# Shaping a minibinder against a DUF427 protein

A phenylalanine, set beside a valine in a helical stretch, is the most distinctive residue of this site on a DUF427 domain-containing protein from Rhodobacterales. The surrounding strands and loops mix hydrophobic, polar and charged side chains. All structures and binding effects described here are computed predictions, not experimental findings.

Target sequence: MGTEPEIVIEPAPGNWSIRAQGAVIGDTSRALLLRENGYEPVLYVPRDDLQMVFFDASDKTTHCPHKGDATYYHLVGKNRRDENVAWSYEAPIDAMTKIAGHLAFHKGAVTIDLVS

Starting binder, 93 residues: MKEKLDLEDYEDESELVKALVEEIEELISENYESILGDSPEDPLKNKEVVKFMKELQKRAKKLKLSKEDAAFIIRIAQKLIEIIIKKYKKKNQ

This is the structural model for those sequences.
Amino acid sequence: MGTEPEIVIEPAPGNWSIRAQGAVIGDTSRALLLRENGYEPVLYVPRDDLQMVFFDASDKTTHCPHKGDATYYHLVGKNRRDENVAWSYEAPIDAMTKIAGHLAFHKGAVTIDLVS
Amino acid sequence: MKEKLDLEDYEDESELVKALVEEIEELISENYESILGDSPEDPLKNKEVVKFMKELQKRAKKLKLSKEDAAFIIRIAQKLIEIIIKKYKKKNQ
């Protein structure tokens, strides 16, 4: 193996449930799993499979040279706001186009369960 | 008859919850067999329940509710659906 991509994106098989703060915030059969050397795998969930009512856009952005610019979201509930706990690459670099329009979550911010 | 919840008519949470209960009772009574047959362990996946929840989100957006208020409404509706289905199961056992 000469030059290997640092990041591999593959379908995450099965049906996934995403829950937070006592609510179902998403269900998907189209999740992607992003593997990056030195890091735990990250589940990316299509925006269309999430209840976006629970997410408020943040003004936070970050840049990853290997993925592009990330935009962030707060997870909102009554009298509670978990700030910047989700992110998305809406215009990723060409190598990462598969994760465009998907959200990922900080560990512990949501409960993600494979349900079938 | 108006099937959509008119959120502008309800000034506090108790009136909103009362209106949601009425709509959800109707939803469940009309779709009870489908909910129990197709999605007995997860009523929130039933196609008519999903349709109702999507419409409720559209109404919240149309009324320009805060994100906090919209999220609260959806969370309450999810909980009410589960509670009311349990009530129907107990009545029919």
């Amino acid at each position: 193996m000469g030059t290997e991509p640092e990041i591999v994106i593959e379908p995450a098989p099965g049906n996934w449930s995403i829950r937070a703060q006592g609510a179902v915030i998403g269900d998907t059969s189209r999740a992607l799993l992003l593997r990056e050397n030195g890091y735990e795998p990250v589940l990316y969930v299509p925006r269309d499979d999430l209840q976006m009512v629970f997410f408020d856009a943040s003004d936070k952005t970050t840049h990853c040279p290997h993925k592009g610019d990330a935009t962030y979201y707060h997870l909102v509930g009554k009298n509670r706001r978990d700030e910047n706990v989700a992110w998305s690459y809406e215009a990723p670099i060409d190598a990462m186009t598969k994760i465009a329009g998907h959200l990922a979550f900080h560990k512990g911010a949501v409960t993600i369960d494979l349900v079938s | 008859m108006k099937e959509k919840l008119d959120l502008e008519d309800y000034e506090d949470e108790s009136e909103l919850v009362k209106a949601l209960v009425e709509e959800i009772e109707e939803l469940i009574s009309e779709n009870y067999e489908s909910i129990l047959g197709d999605s007995p362990e997860d009523p929130l996946k039933n196609k008519e329940v999903v349709k109702f929840m999507k419409e409720l989100q559209k109404r919240a957006k149309k009324l320009k509710l805060s994100k906090e208020d919209a999220a609260f409404i959806i969370r309450i509706a999810q909980k009410l659906i589960e509670i009311i289905i349990k009530k129907y199961k107990k009545k029919n056992q």

Each round mutates the working design, meaning the best binder so far, and is compared with it.

## Round 1: M53L

M53L, in binder helix 2, scores below the starting design and is dropped. Neither version docks reliably in the model, so no contact explains the loss.

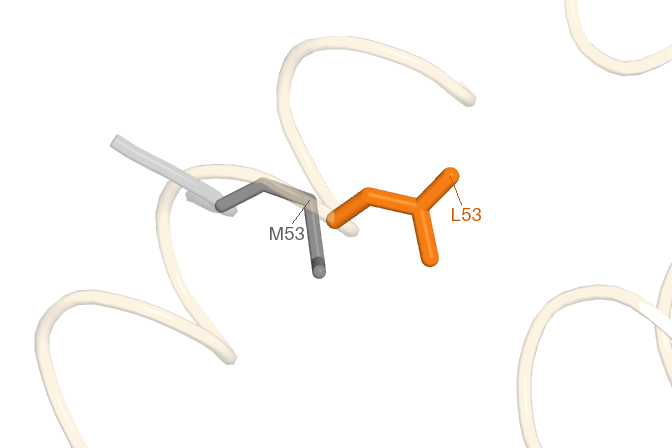
M53L, with the old side chain gray and the new one orange; target residues, otherwise blue, are too distant to be drawn. Only one of the repeated predictions is pictured each time, with dashes for its possible hydrogen bonds; the description keeps to bonds found in a majority of the models.

## Round 2: E68Q, A71W and I74M

Together, E68Q, A71W and I74M are predicted to impair binding and are discarded. They remove a charge from helix 3 and add bulk, but the binder's placement remains uncertain and no single mutation can be blamed.

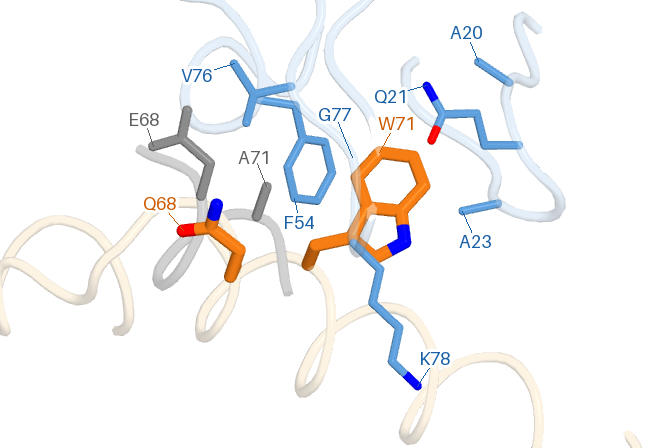
A71W and E68Q, with target residues including A23, F54, V76 and K78.

## Round 3: K67H, A70W and I74S

K67H, A70W and I74S, also in helix 3, give a predicted loss. Without a dependable binding mode the cause is unresolved, and the starting design stays.

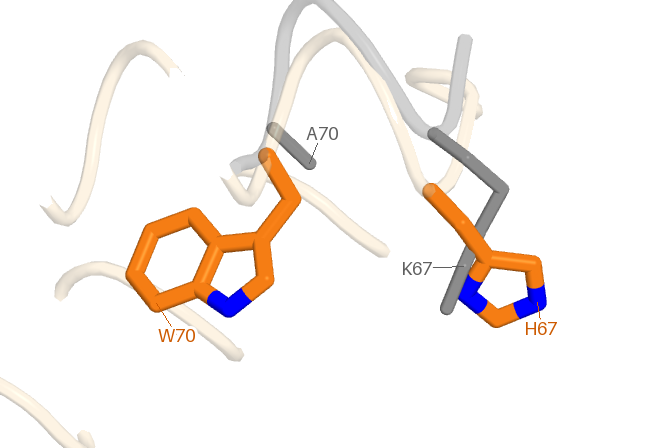
K67H and A70W, with the old binder laid onto the new pose and no target residue near enough to draw.

## Round 4: I74T

I74T leaves predicted binding about the same and is not kept. A smaller, polar side chain here does not settle the binder on the target.

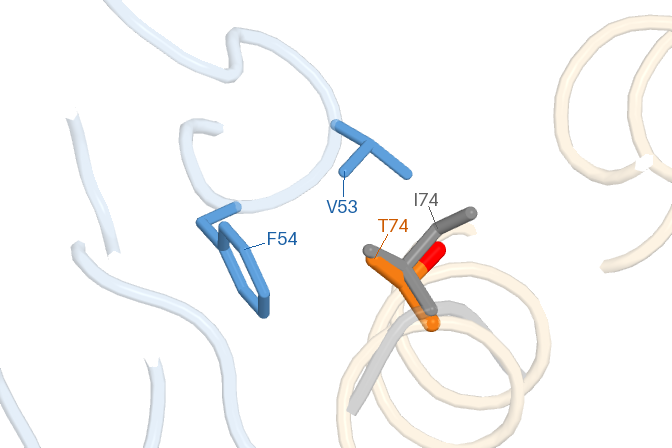
I74T beside target V53 and F54.

## Round 5: E68Q

E68Q alone scores about level with the start and is set aside, its docking still uncertain. The loss in round 2 therefore probably involves A71W, I74M or the combination.

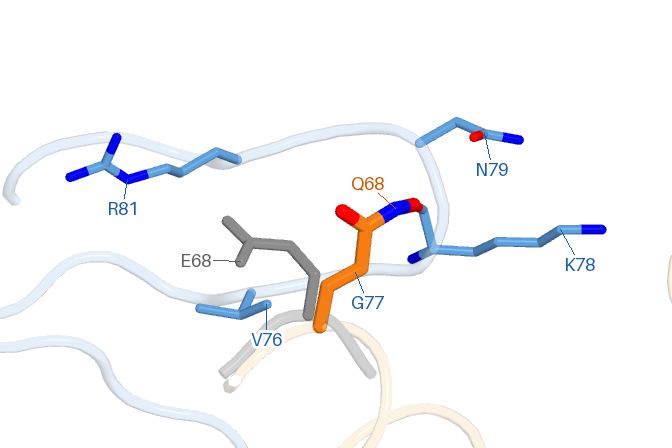
E68Q with target V76, K78 and R81 among the residues shown.

## Round 6: I74V

I74V is predicted to improve binding and enters the working design. The binder now takes a defined position, with its V74 resting against target V53 and F54. Valine is one carbon smaller than isoleucine and resembles threonine without the hydroxyl, suggesting that this hydrophobic patch prefers a partner both compact and nonpolar. The methionine and serine variants fit that reading, although neither is tested alone.

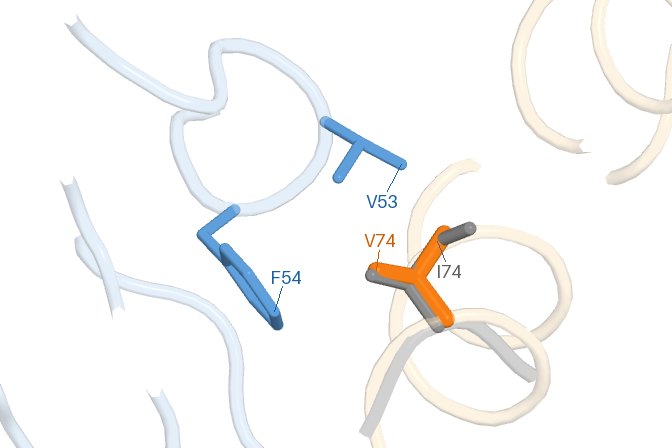
I74V beside target V53 and F54.

## Round 7: A71I

A71I brings a large predicted loss and is rejected. Binder A71, in helix 3, lies against target F54, whereas the isoleucine variant has no reliable placement. A branched side chain probably crowds the aromatic ring where a methyl group fits.

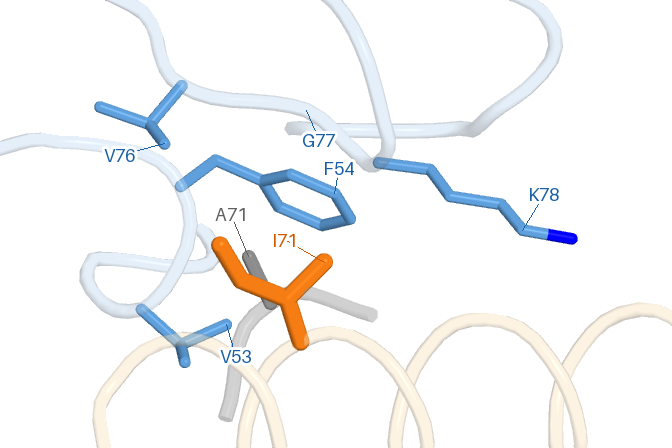
A71I with target V53, F54 and V76 to K78.

## Round 8: I83L

I83L makes little predicted difference and is not retained. Neither side chain at this helix 3 position consistently reaches the target. Binder K67 loses its packing against target V53, at no evident cost.

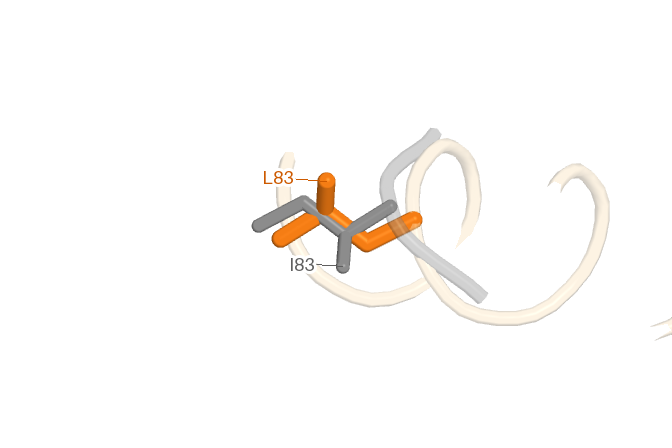
I83L, with no target residue close enough to show.

## Round 9: L44Y

With L44Y, predicted affinity is much higher, and the mutation is carried forward. Leucine in this binder loop touches target V24, while tyrosine spans both V24 and D27. Its broad ring and polar tip plausibly suit a strand surface that is partly hydrophobic and partly charged. Elsewhere, binder Q57 gains a hydrogen bond to the backbone of target V53, and binder K45 stops packing against target D27.

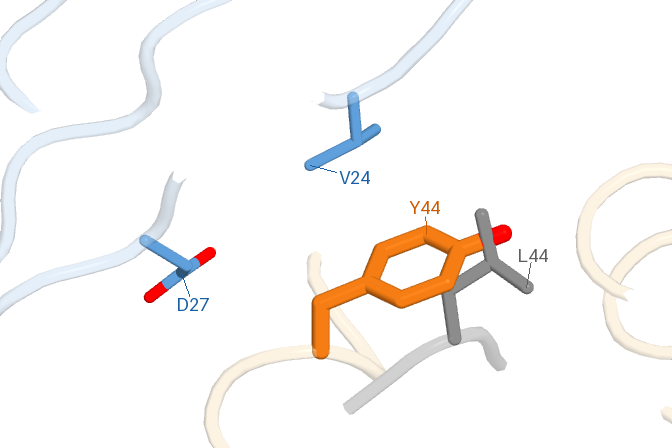
L44Y with target V24 and D27.

## Round 10: Q57E

Q57E scores far below the working design and is dropped. From helix 2, binder Q57 hydrogen-bonds to target Q51 and the backbone of target V53, and also leans on that valine. With glutamate, the docking becomes uncertain. Exchanging a hydrogen-bond donor for a negative charge may be costly in this particular sequence, though that need not hold in others.

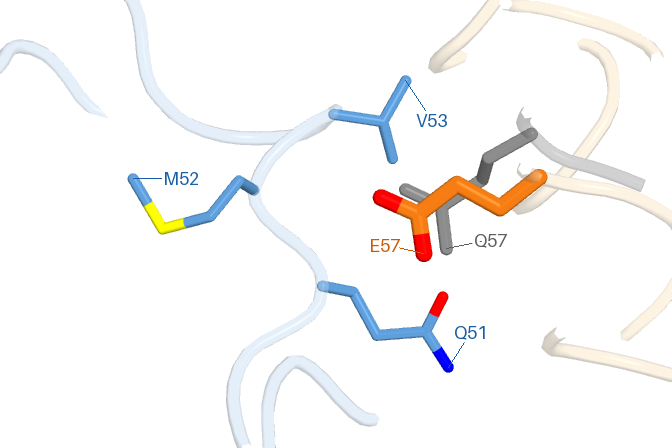
Q57E with target Q51, M52 and V53.

## Round 11: K45R and M53L

The pair K45R and M53L is expected to help, and both join the working design. Binder loop residue 45 meets target N15 as either lysine or arginine, and binder residue 53 only grazes target Q51 before and after. The new contact lies elsewhere, a hydrogen bond from binder R75 to the backbone of target V76. Neither mutation can take sole credit, since the earlier loss with M53L comes from a binder lacking a settled position.

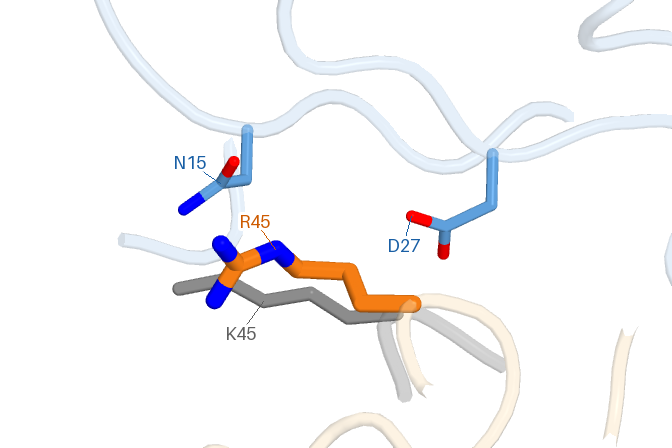
K45R with target N15 and D27.

## Round 12: D42S

Predicted binding is essentially unchanged by D42S, which is not adopted. The binder's loop aspartate sits near the like charge of target D27. Serine hydrogen-bonds to that residue instead, and binder R45 gains packing and a salt bridge with it. The chemistry looks more favorable, so these contacts do not explain the flat result.

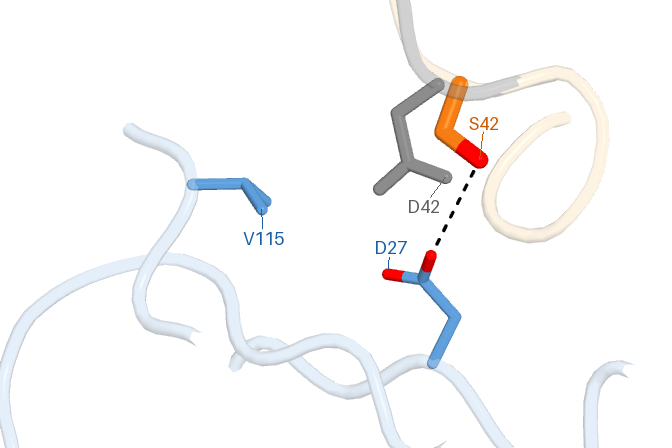
D42S with target D27 and V115.

## Round 13: R45K, L53T and Q57L

R45K, L53T and Q57L are expected to hurt binding greatly and are discarded. The model no longer places the binder reliably. Leucine's side chain cannot reproduce the hydrogen bonds from binder Q57 to target Q51 and V53, a plausible cause, but the other mutations may also contribute.

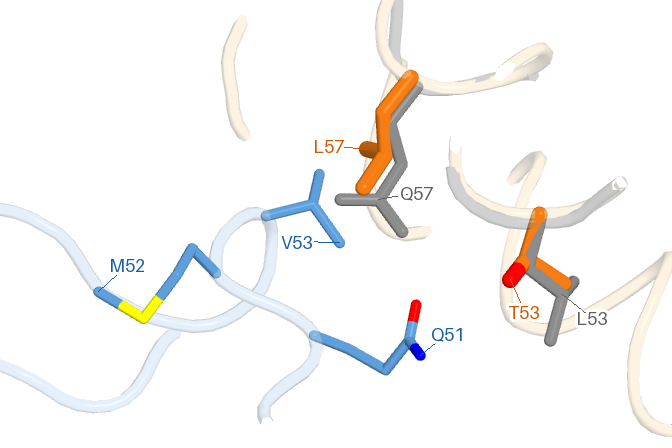
Q57L and L53T, with the variant laid onto the earlier design's pose near target Q51, M52 and V53.

## Round 14: R75L

R75L scores about the same as the working design, so arginine stays. From helix 3, it hydrogen-bonds to the backbones of target Q21 and V76 and lies against target A23 and F54. Leucine keeps only the A23 contact. New interactions may compensate: binder K67 bonds to the backbone of target M52, while binder E68 and F72 meet target V76 and K78, respectively.

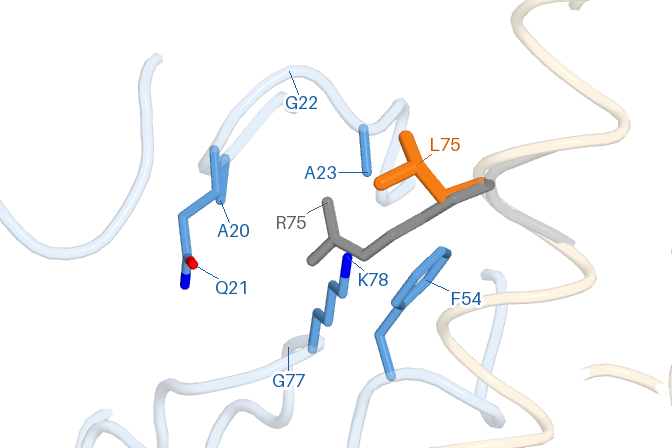
R75L with target residues including Q21, A23, F54 and K78.

## Round 15: Q57E and E68D

Q57E with E68D yields no clear predicted change, and the pair is not kept. The shorter acid at binder position 68 preserves the salt bridge to target R81. Binder E57 loses the hydrogen bond to target Q51 but retains the packing and backbone bond with target V53. The contrast with round 10 suggests that tolerance of glutamate depends on the surrounding sequence, which now also includes R45 and L53.

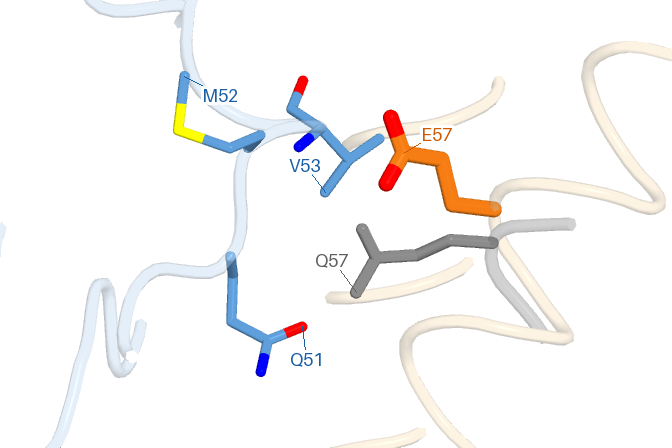
Q57E near target Q51, M52 and V53.

## Round 16: V21F, I28V and Q57E

V21F, I28V and Q57E produce a predicted gain, and all are adopted. Binder positions 21 and 28, in helix 1, make no lasting target contact before or after. Binder E57 again holds target V53 while giving up the bond to target Q51. Meanwhile, binder L53 settles against target Q51, binder K67 bonds to the backbone of target M52, and binder E68 contacts target V76. The helix 1 mutations may adjust the binder's internal packing, but their effect is not isolated.

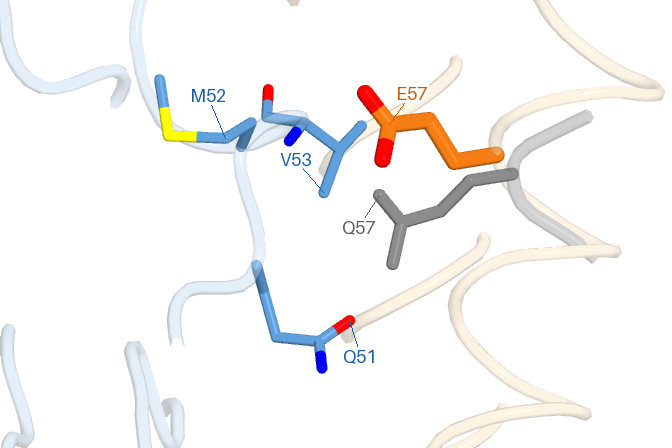
Q57E alongside target Q51, M52 and V53.

## What the target wants from a binder

The round 16 design is the best overall, scoring far above the start with a confidently modelled interface. It carries V21F, I28V, L44Y, K45R, M53L, Q57E and I74V.

Final sequence: MKEKLDLEDYEDESELVKALFEEIEELVSENYESILGDSPEDPYRNKEVVKFLKELEKRAKKLKLSKEDAAFIVRIAQKLIEIIIKKYKKKNQ

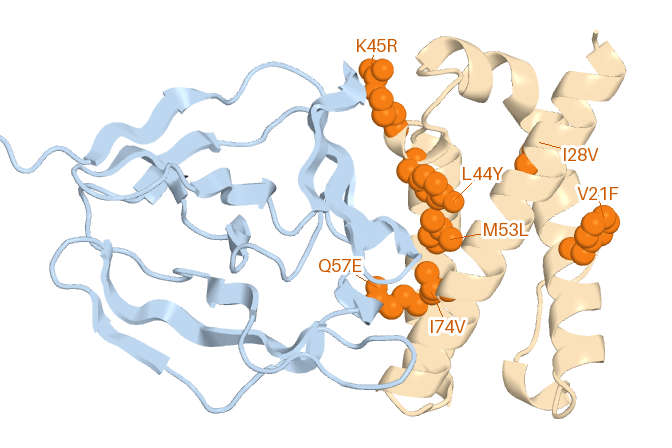
The final complex, with the target pale blue, the binder pale orange and side chains that differ from the start as orange spheres.

The predictions favor compact, nonpolar side chains against target V53 and F54, namely alanine at binder position 71 and valine at 74. They strongly favor tyrosine over leucine at binder position 44, covering target V24 and D27.

Around these, the modelled interface uses long polar side chains to bond to the target backbone: binder E57 to target V53, binder K67 to target M52 and F55, and binder R75 to target Q21 and V76. Binder K54 and Q78, never varied, do likewise with target D48 and V24. Binder R45 engages target N15, and either acid at binder position 68 pairs with target R81. Binder positions 42, 75 and 83 tolerate the substitutions tried.

The predictions argue against bulk at binder position 71, a larger or polar residue at 74 and, less certainly, a nonpolar residue at 57. Glutamine suits that last position, whereas glutamate is accepted only in the designs that also carry R45, L53 and further mutations.